# Side-chain replacements in a nanobody modelled against thioredoxin

The target was thioredoxin from Enterobacterales: MLDHYTVALEQWKGKQVYLNFWSASCGGCLAEMAALDKLSQQYPQDIVVVAINTDPQQVDISPLLAQRNISYPVIRDQLGITQERYQVIGTPTSFMIDRNGKVTELHQGARNEKDLTLLFQQWATGA

The starting nanobody, numbered sequentially along its chain: DVQLVESGGGLVQPGGSLRLSCAASESISNYAIMAWYRQGPGEQRELVAVIILDLPGIYADSVKGRFTISRDNAKNMVYLLMSNLRPEDTAVYYCNRLYRDPWGQGTQVTVSS

A model of the two together, with the target as the first chain:
Amino acid sequence: MLDHYTVALEQWKGKQVYLNFWSASCGGCLAEMAALDKLSQQYPQDIVVVAINTDPQQVDISPLLAQRNISYPVIRDQLGITQERYQVIGTPTSFMIDRNGKVTELHQGARNEKDLTLLFQQWATGA
Amino acid sequence: DVQLVESGGGLVQPGGSLRLSCAASESISNYAIMAWYRQGPGEQRELVAVIILDLPGIYADSVKGRFTISRDNAKNMVYLLMSNLRPEDTAVYYCNRLYRDPWGQGTQVTVSS
Repeated sequence: MLDHYTVALEQWKGKQVYLNFWSASCGGCLAEMAALDKLSQQYPQDIVVVAINTDPQQVDISPLLAQRNISYPVIRDQLGITQERYQVIGTPTSFMIDRNGKVTELHQGARNEKDLTLLFQQWATGA
Repeated sequence: DVQLVESGGGLVQPGGSLRLSCAASESISNYAIMAWYRQGPGEQRELVAVIILDLPGIYADSVKGRFTISRDNAKNMVYLLMSNLRPEDTAVYYCNRLYRDPWGQGTQVTVSS
């Protein structure tokens, strides 16, 4: 599951990307995970969910991902380089990236399952 | 659409190094994902390296440990540093957003003794 995003690169071809920053101590992040996983599988031709974990290296996130049955790719930003440079104030924070690779929206904070479902549905069918 | 111009290719001996450059016609800070591809003679274009934001690059297995992708948003450039080059690295190299038209002309890399 973790660190296999190289294999997943072909899945990103021509798709919209939901890039999600999260940490293990973030309750809102954890509350979103099941919905993000379900939605990531529901629109496989249109949207890829990619998560960036911002926890320090000593935090083992593998049991948490396995317990929650997460199937979307998760990348560790163990050095905090991306969070620092993009001024990510907190988690969860998500970027919506269009099929051209351009960031079209930055959202800070969690969304409930209903709001995520509507967002993904509209995003997958909009163009 | 962004216009992309690749440069820095050339003829190099096995074991040598090259740095490819990709100049973009608009700010690349708007593009979270940039990538390098290559196309060998008679082959399909293949993904070589991807950079997401300022994260460490993601690489095809064939080039891991030898190639480094980077970006400089201030200079509006994407780079591919290639080291320990092998004959099988011979190809036309392209930069792009993730698999999007249009493509640049590419830059030829030829590795031969």

All structures and binding outcomes described here were computed, and none rests on an experimental measurement.

## 1. Ile52Gln, Leu55Glu, Arg97Lys and Leu98Val

With Ile52Gln, Leu55Glu, Arg97Lys and Leu98Val together, computed binding went down, and the mutant could not be placed reliably. In the starting template, binder Ile52 had rested against target Trp12 and Leu19, and binder Leu55 against target Ile52, Asp77 and Thr82. Polar groups may have suited this largely hydrophobic surface poorly, although no one replacement could be blamed.

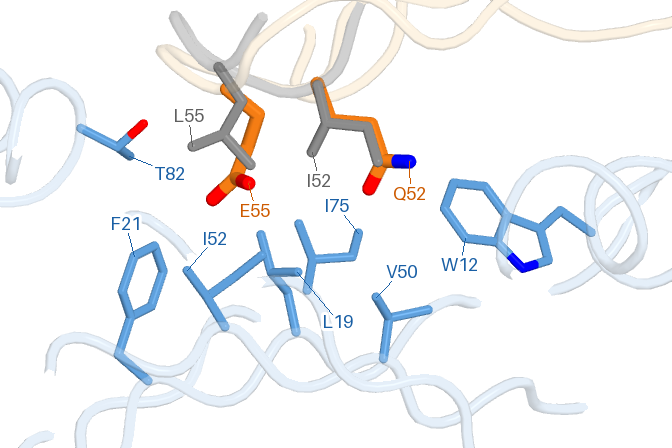
Leu55Glu and Ile52Gln overlaid on the template's pose near target Trp12, Leu19, Ile52 and Thr82, with old side chains gray, new ones orange and target residues blue. Dashes in these pictures mark polar contacts in a single prediction; the text goes by what most predictions agree on, which may be fewer bonds.

## 2. Leu53Val

The Leu53Val mutant was predicted to bind more weakly, and its position on the target was uncertain. Binder Leu53, in CDR2, had reached target Leu19, Phe21, Thr82 and Tyr86. Valine is also hydrophobic, but was probably too short to fill that space.

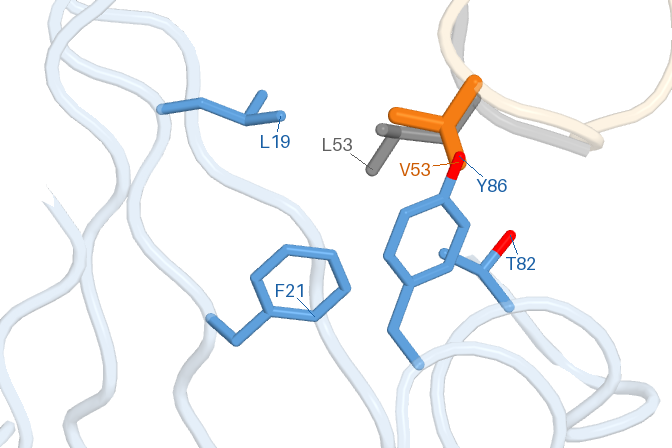
Leu53Val superimposed on the template's pose, with target Leu19, Phe21, Thr82 and Tyr86.

## 3. Ile52Asn

Ile52Asn came out behind in the prediction, and no dependable complex emerged. An amide needs hydrogen-bond partners to compensate for leaving water, and the surface of target Trp12 and Leu19, which the isoleucine had covered, presumably offered few.

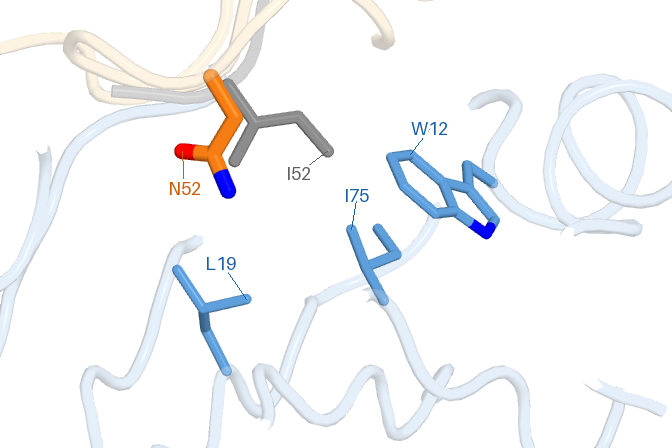
Ile52Asn laid onto the template's pose beside target Trp12, Leu19 and Ile75.

## 4. Leu55Ile, Arg97Lys, Leu98Gln and Arg100Lys

Combining Leu55Ile, Arg97Lys, Leu98Gln and Arg100Lys made the modelled interaction stronger, and this mutant became the template. In CDR3, binder Leu98 had simply lain against target Trp12, whereas Gln98 hydrogen-bonded to the backbone of target Trp12, Lys15 and Gly101, and its own backbone bonded to that of Gly14.

Binder Ile55 exchanged a contact with target Asp77 for one with Ile75 and added a backbone hydrogen bond to Thr82. Binder Lys97 sat closer against target Asn100, while binder Lys100 kept a hydrogen bond to that residue but lost its hold on target Arg99. The added hydrogen bonds plausibly helped, but the individual contributions could not be separated.

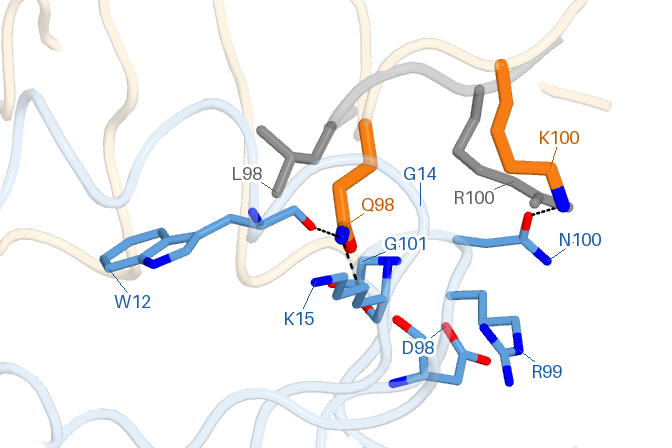
Leu98Gln and Arg100Lys with target Trp12, Gly14, Lys15, Arg99, Asn100 and Gly101.

## 5. Ile52Arg

The predicted effect of Ile52Arg was strongly negative, leaving the binding mode unresolved. A long, charged side chain replaced the compact one against target Trp12 and Leu19. As with asparagine, burying a polar group was the likely cost, perhaps compounded by crowding.

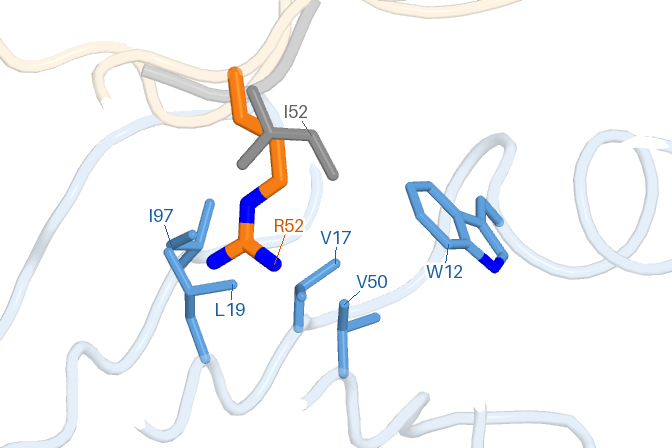
Ile52Arg overlaid on the template's pose among target Trp12, Val17, Leu19 and Ile97.

## 6. Asn30Met, Ile33Val, Gln98Arg and Tyr99Phe

A mutant carrying Asn30Met, Ile33Val, Gln98Arg and Tyr99Phe fell behind the template in the prediction and gave no trustworthy structure. In the template, binder Asn30 had bonded backbone to backbone with target Val103, while binder Ile33 and Tyr99 touched target Val17 and Lys13, respectively. Losing the Gln98 side-chain hydrogen bonds was one possible cause, but was not tested alone.

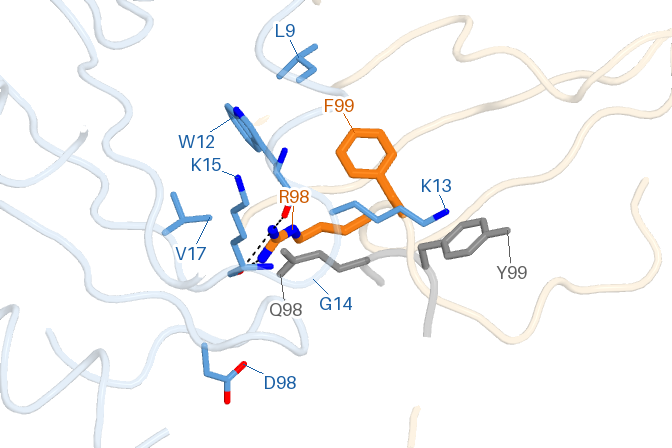
Gln98Arg and Tyr99Phe near target Trp12, Lys13, Gly14 and Lys15.

## 7. Ile58Val

Ile58Val left computed binding about the same, and the template was retained. The shorter CDR2 side chain still met target Tyr5 and Leu9 but no longer reached Ile75, a loss that apparently mattered little in this setting.

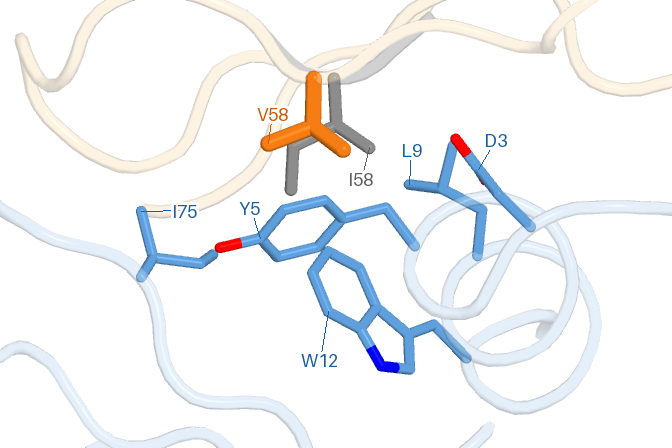
Ile58Val with target Tyr5, Leu9, Trp12 and Ile75.

## 8. Val50Ile

Computed binding rose sharply with Val50Ile, which was carried forward into the template. Binder Val50 had touched only target Leu9, whereas isoleucine, one carbon larger, also reached Trp12 and probably filled a hydrophobic gap.

The surroundings shifted too. Binder framework residues Arg45 and Leu47 engaged target Lys13, and binder Gln98 settled against target Gly14. Against these gains, binder Tyr31 left target Asn100, and the Ile55 bond to target Thr82 and the Gln98 bond to target Gly101 were lost.

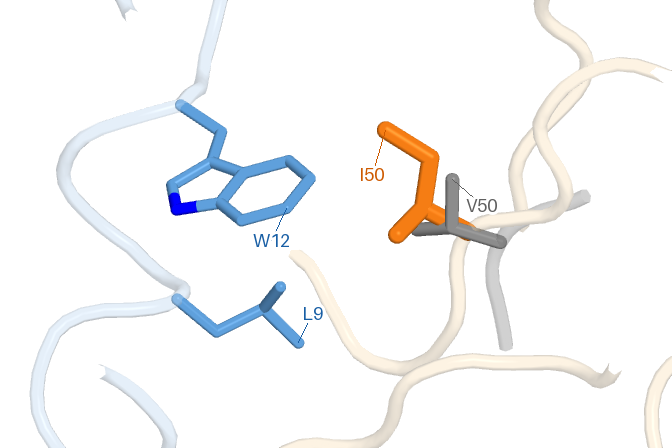
Val50Ile beside target Leu9 and Trp12.

## 9. Leu53Ser

With Leu53Ser, the nanobody was predicted to bind much more weakly and could not be docked with confidence. Small, polar serine probably left the space among target Leu19, Phe21, Thr82 and Tyr86 unfilled, consistent with the earlier valine result.

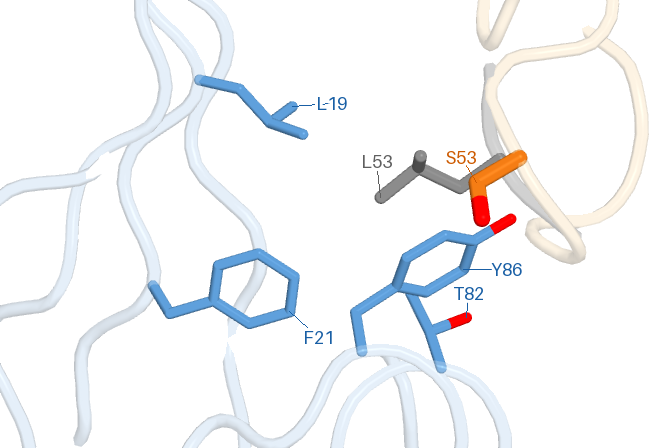
Leu53Ser placed on the template's pose amid target Leu19, Phe21, Thr82 and Tyr86.

## 10. Asn30Thr

Asn30Thr made no appreciable difference to the prediction and was not kept. Both side chains only grazed target Gly101 and Lys102, suggesting that this CDR1 position was peripheral. A hydrogen bond appeared elsewhere, between binder Asp54 and target Tyr86, without evident benefit.

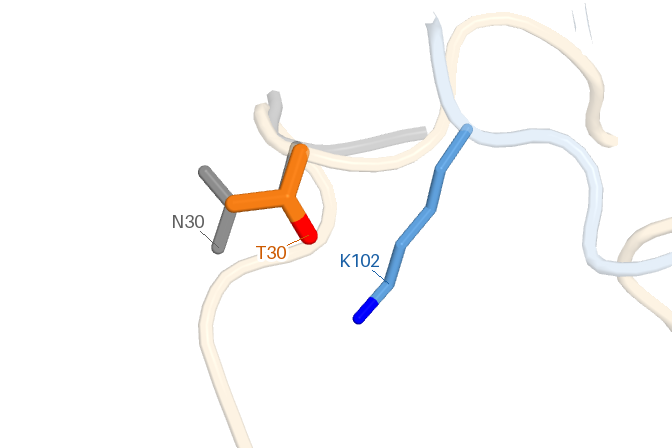
Asn30Thr next to target Lys102.

## 11. Leu53Met

The Leu53Met mutant came out level in the prediction, so leucine remained. Methionine preserved the contacts with target Leu19, Thr82 and Tyr86 and traded Phe21 for Phe95, while binder Ile55 regained its backbone bond to target Thr82. Unlike valine or serine, it seemed to offer both the reach and the hydrophobicity the site needed.

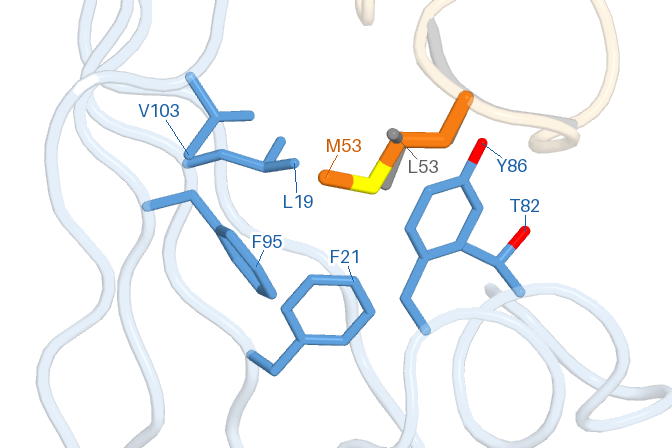
Leu53Met with target Leu19, Phe21, Thr82, Tyr86 and Phe95.

## 12. Asp54Asn

The modelled interaction got weaker with Asp54Asn. Binder Asp54 had formed a salt bridge with target Arg85, whereas neutral asparagine merely brushed Ile81, Thr82, Arg85 and Tyr86. Binder Leu53 also lost contact with target Phe21. Because the two side chains are similar in size, the missing charge was the likeliest explanation.

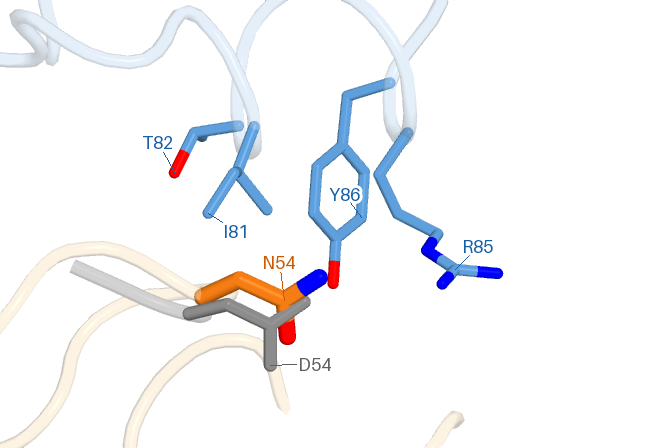
Asp54Asn near target Ile81, Thr82, Arg85 and Tyr86.

## 13. Ile58Val

Introduced into the template containing Ile50, Ile58Val came out ahead in the prediction and was adopted. Valine kept the contacts with target Leu9, Trp12 and Ile75 and added Tyr5. Binder Ile33 also gained contact with target Gly101, and binder Ile55 with target Leu19. The same replacement had been neutral alongside binder Val50, so enlarging one residue may have made a smaller partner the better fit.

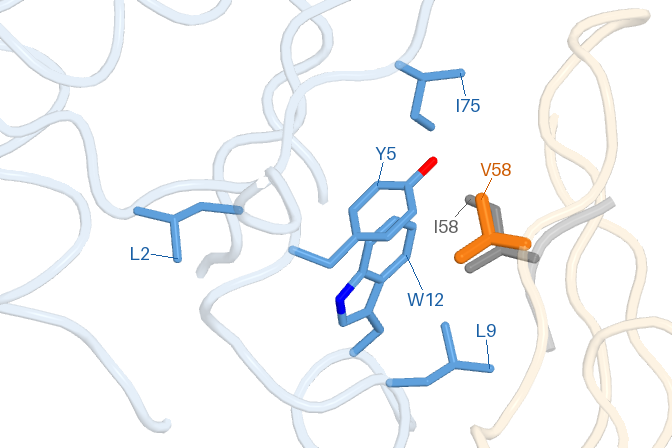
Ile58Val among target Tyr5, Leu9, Trp12 and Ile75.

## 14. Ala32Leu, Ile52Leu, Asp54Glu and Tyr99Leu

Together, Ala32Leu, Ile52Leu, Asp54Glu and Tyr99Leu sent computed binding steeply down, with no reliable arrangement of the two proteins. Binder Ala32 had sat against target Ile97, its backbone bonded to that of Gly101, and leucine may have been too bulky there. However, the binder residues facing target Trp12, Arg85 and Lys13 changed as well, so the cause remained open.

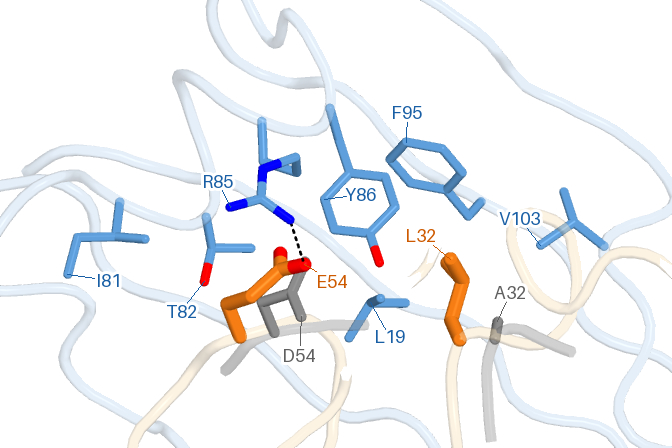
Ala32Leu and Asp54Glu with target Leu19, Arg85, Tyr86, Phe95 and Val103.

## 15. Ile33Val, Lys97Thr, Tyr99Glu and Lys100Ser

The combination of Ile33Val, Lys97Thr, Tyr99Glu and Lys100Ser had a large negative predicted effect, and the geometry of the complex was doubtful. Binder Ile33 had contacted target Val17, Ile97 and Gly101, while binder Lys97 met target Asn100, and binder Tyr99 met target Lys13. Binder Lys100 had hardly engaged the target. Shrinking all four side chains may have removed too much packing, though none was tested separately.

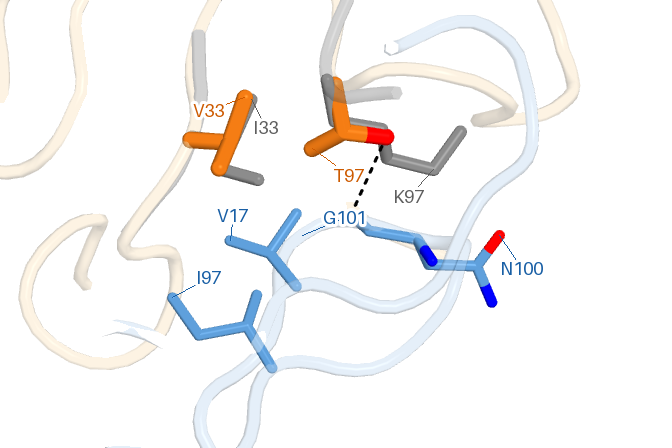
Ile33Val and Lys97Thr near target Val17, Ile97, Asn100 and Gly101.

## 16. Ala32Asp

Ala32Asp came out far behind in the prediction, without a credible placement on the target. It substituted a carboxylate for the methyl group against target Ile97. The added bulk or buried charge may have disrupted the backbone pairing with target Gly101.

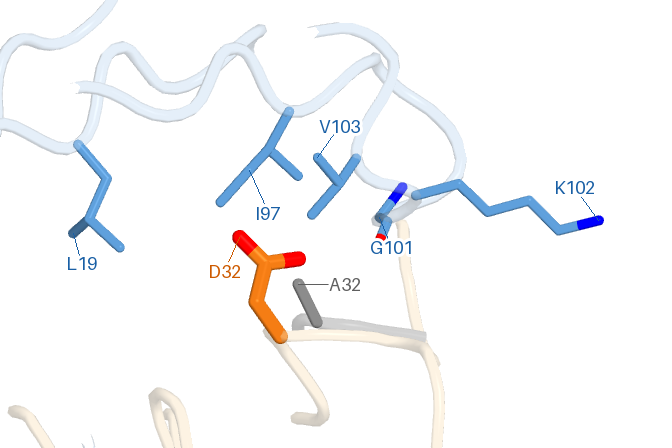
Ala32Asp superimposed on the template's pose by target Leu19, Ile97, Gly101 and Val103.

## What the predictions favored

The best design carried Val50Ile, Leu55Ile, Ile58Val, Arg97Lys, Leu98Gln and Arg100Lys. Its interface was modelled with confidence, and it was predicted to bind much more tightly than the starting nanobody.

Its sequence was: DVQLVESGGGLVQPGGSLRLSCAASESISNYAIMAWYRQGPGEQRELVAIIILDIPGVYADSVKGRFTISRDNAKNMVYLLMSNLRPEDTAVYYCNKQYKDPWGQGTQVTVSS

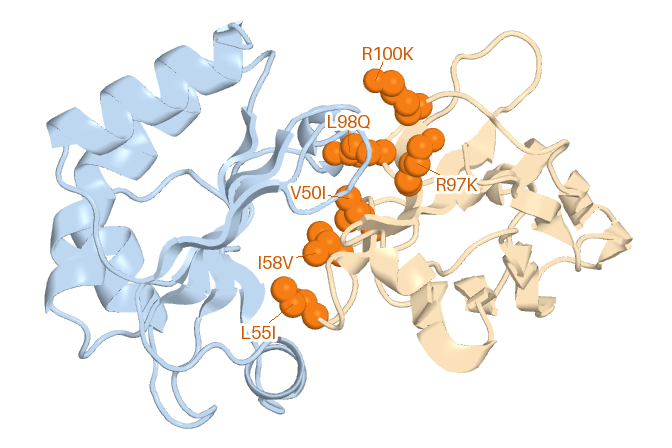
The final complex, with the target pale blue, the binder pale orange and side chains that differ from the start as orange spheres.

The predictions favored a closely fitted hydrophobic CDR2. Binder Ile50 and Val58 together covered target Tyr5, Leu9, Trp12 and Ile75, and binder Ile52 lay against target Trp12 and Leu19. Binder position 53 called for a long nonpolar side chain, leucine or methionine, against target Leu19, Thr82 and Tyr86, with binder Ile55 packed nearby.

Around this core, the models favored binder Asp54 opposite target Arg85. The best design also kept Ala32 and Ile33 against target Ile97, their backbones bonded to target Gly101, and used Gln98 to hydrogen-bond to the backbone of target Trp12 and Lys15, although the glutamine's benefit was never isolated.

The changes to avoid, according to the predictions, were polar or charged residues at binder position 52, short ones at 53, loss of the negative charge at 54, and aspartate, or possibly any larger residue, at 32.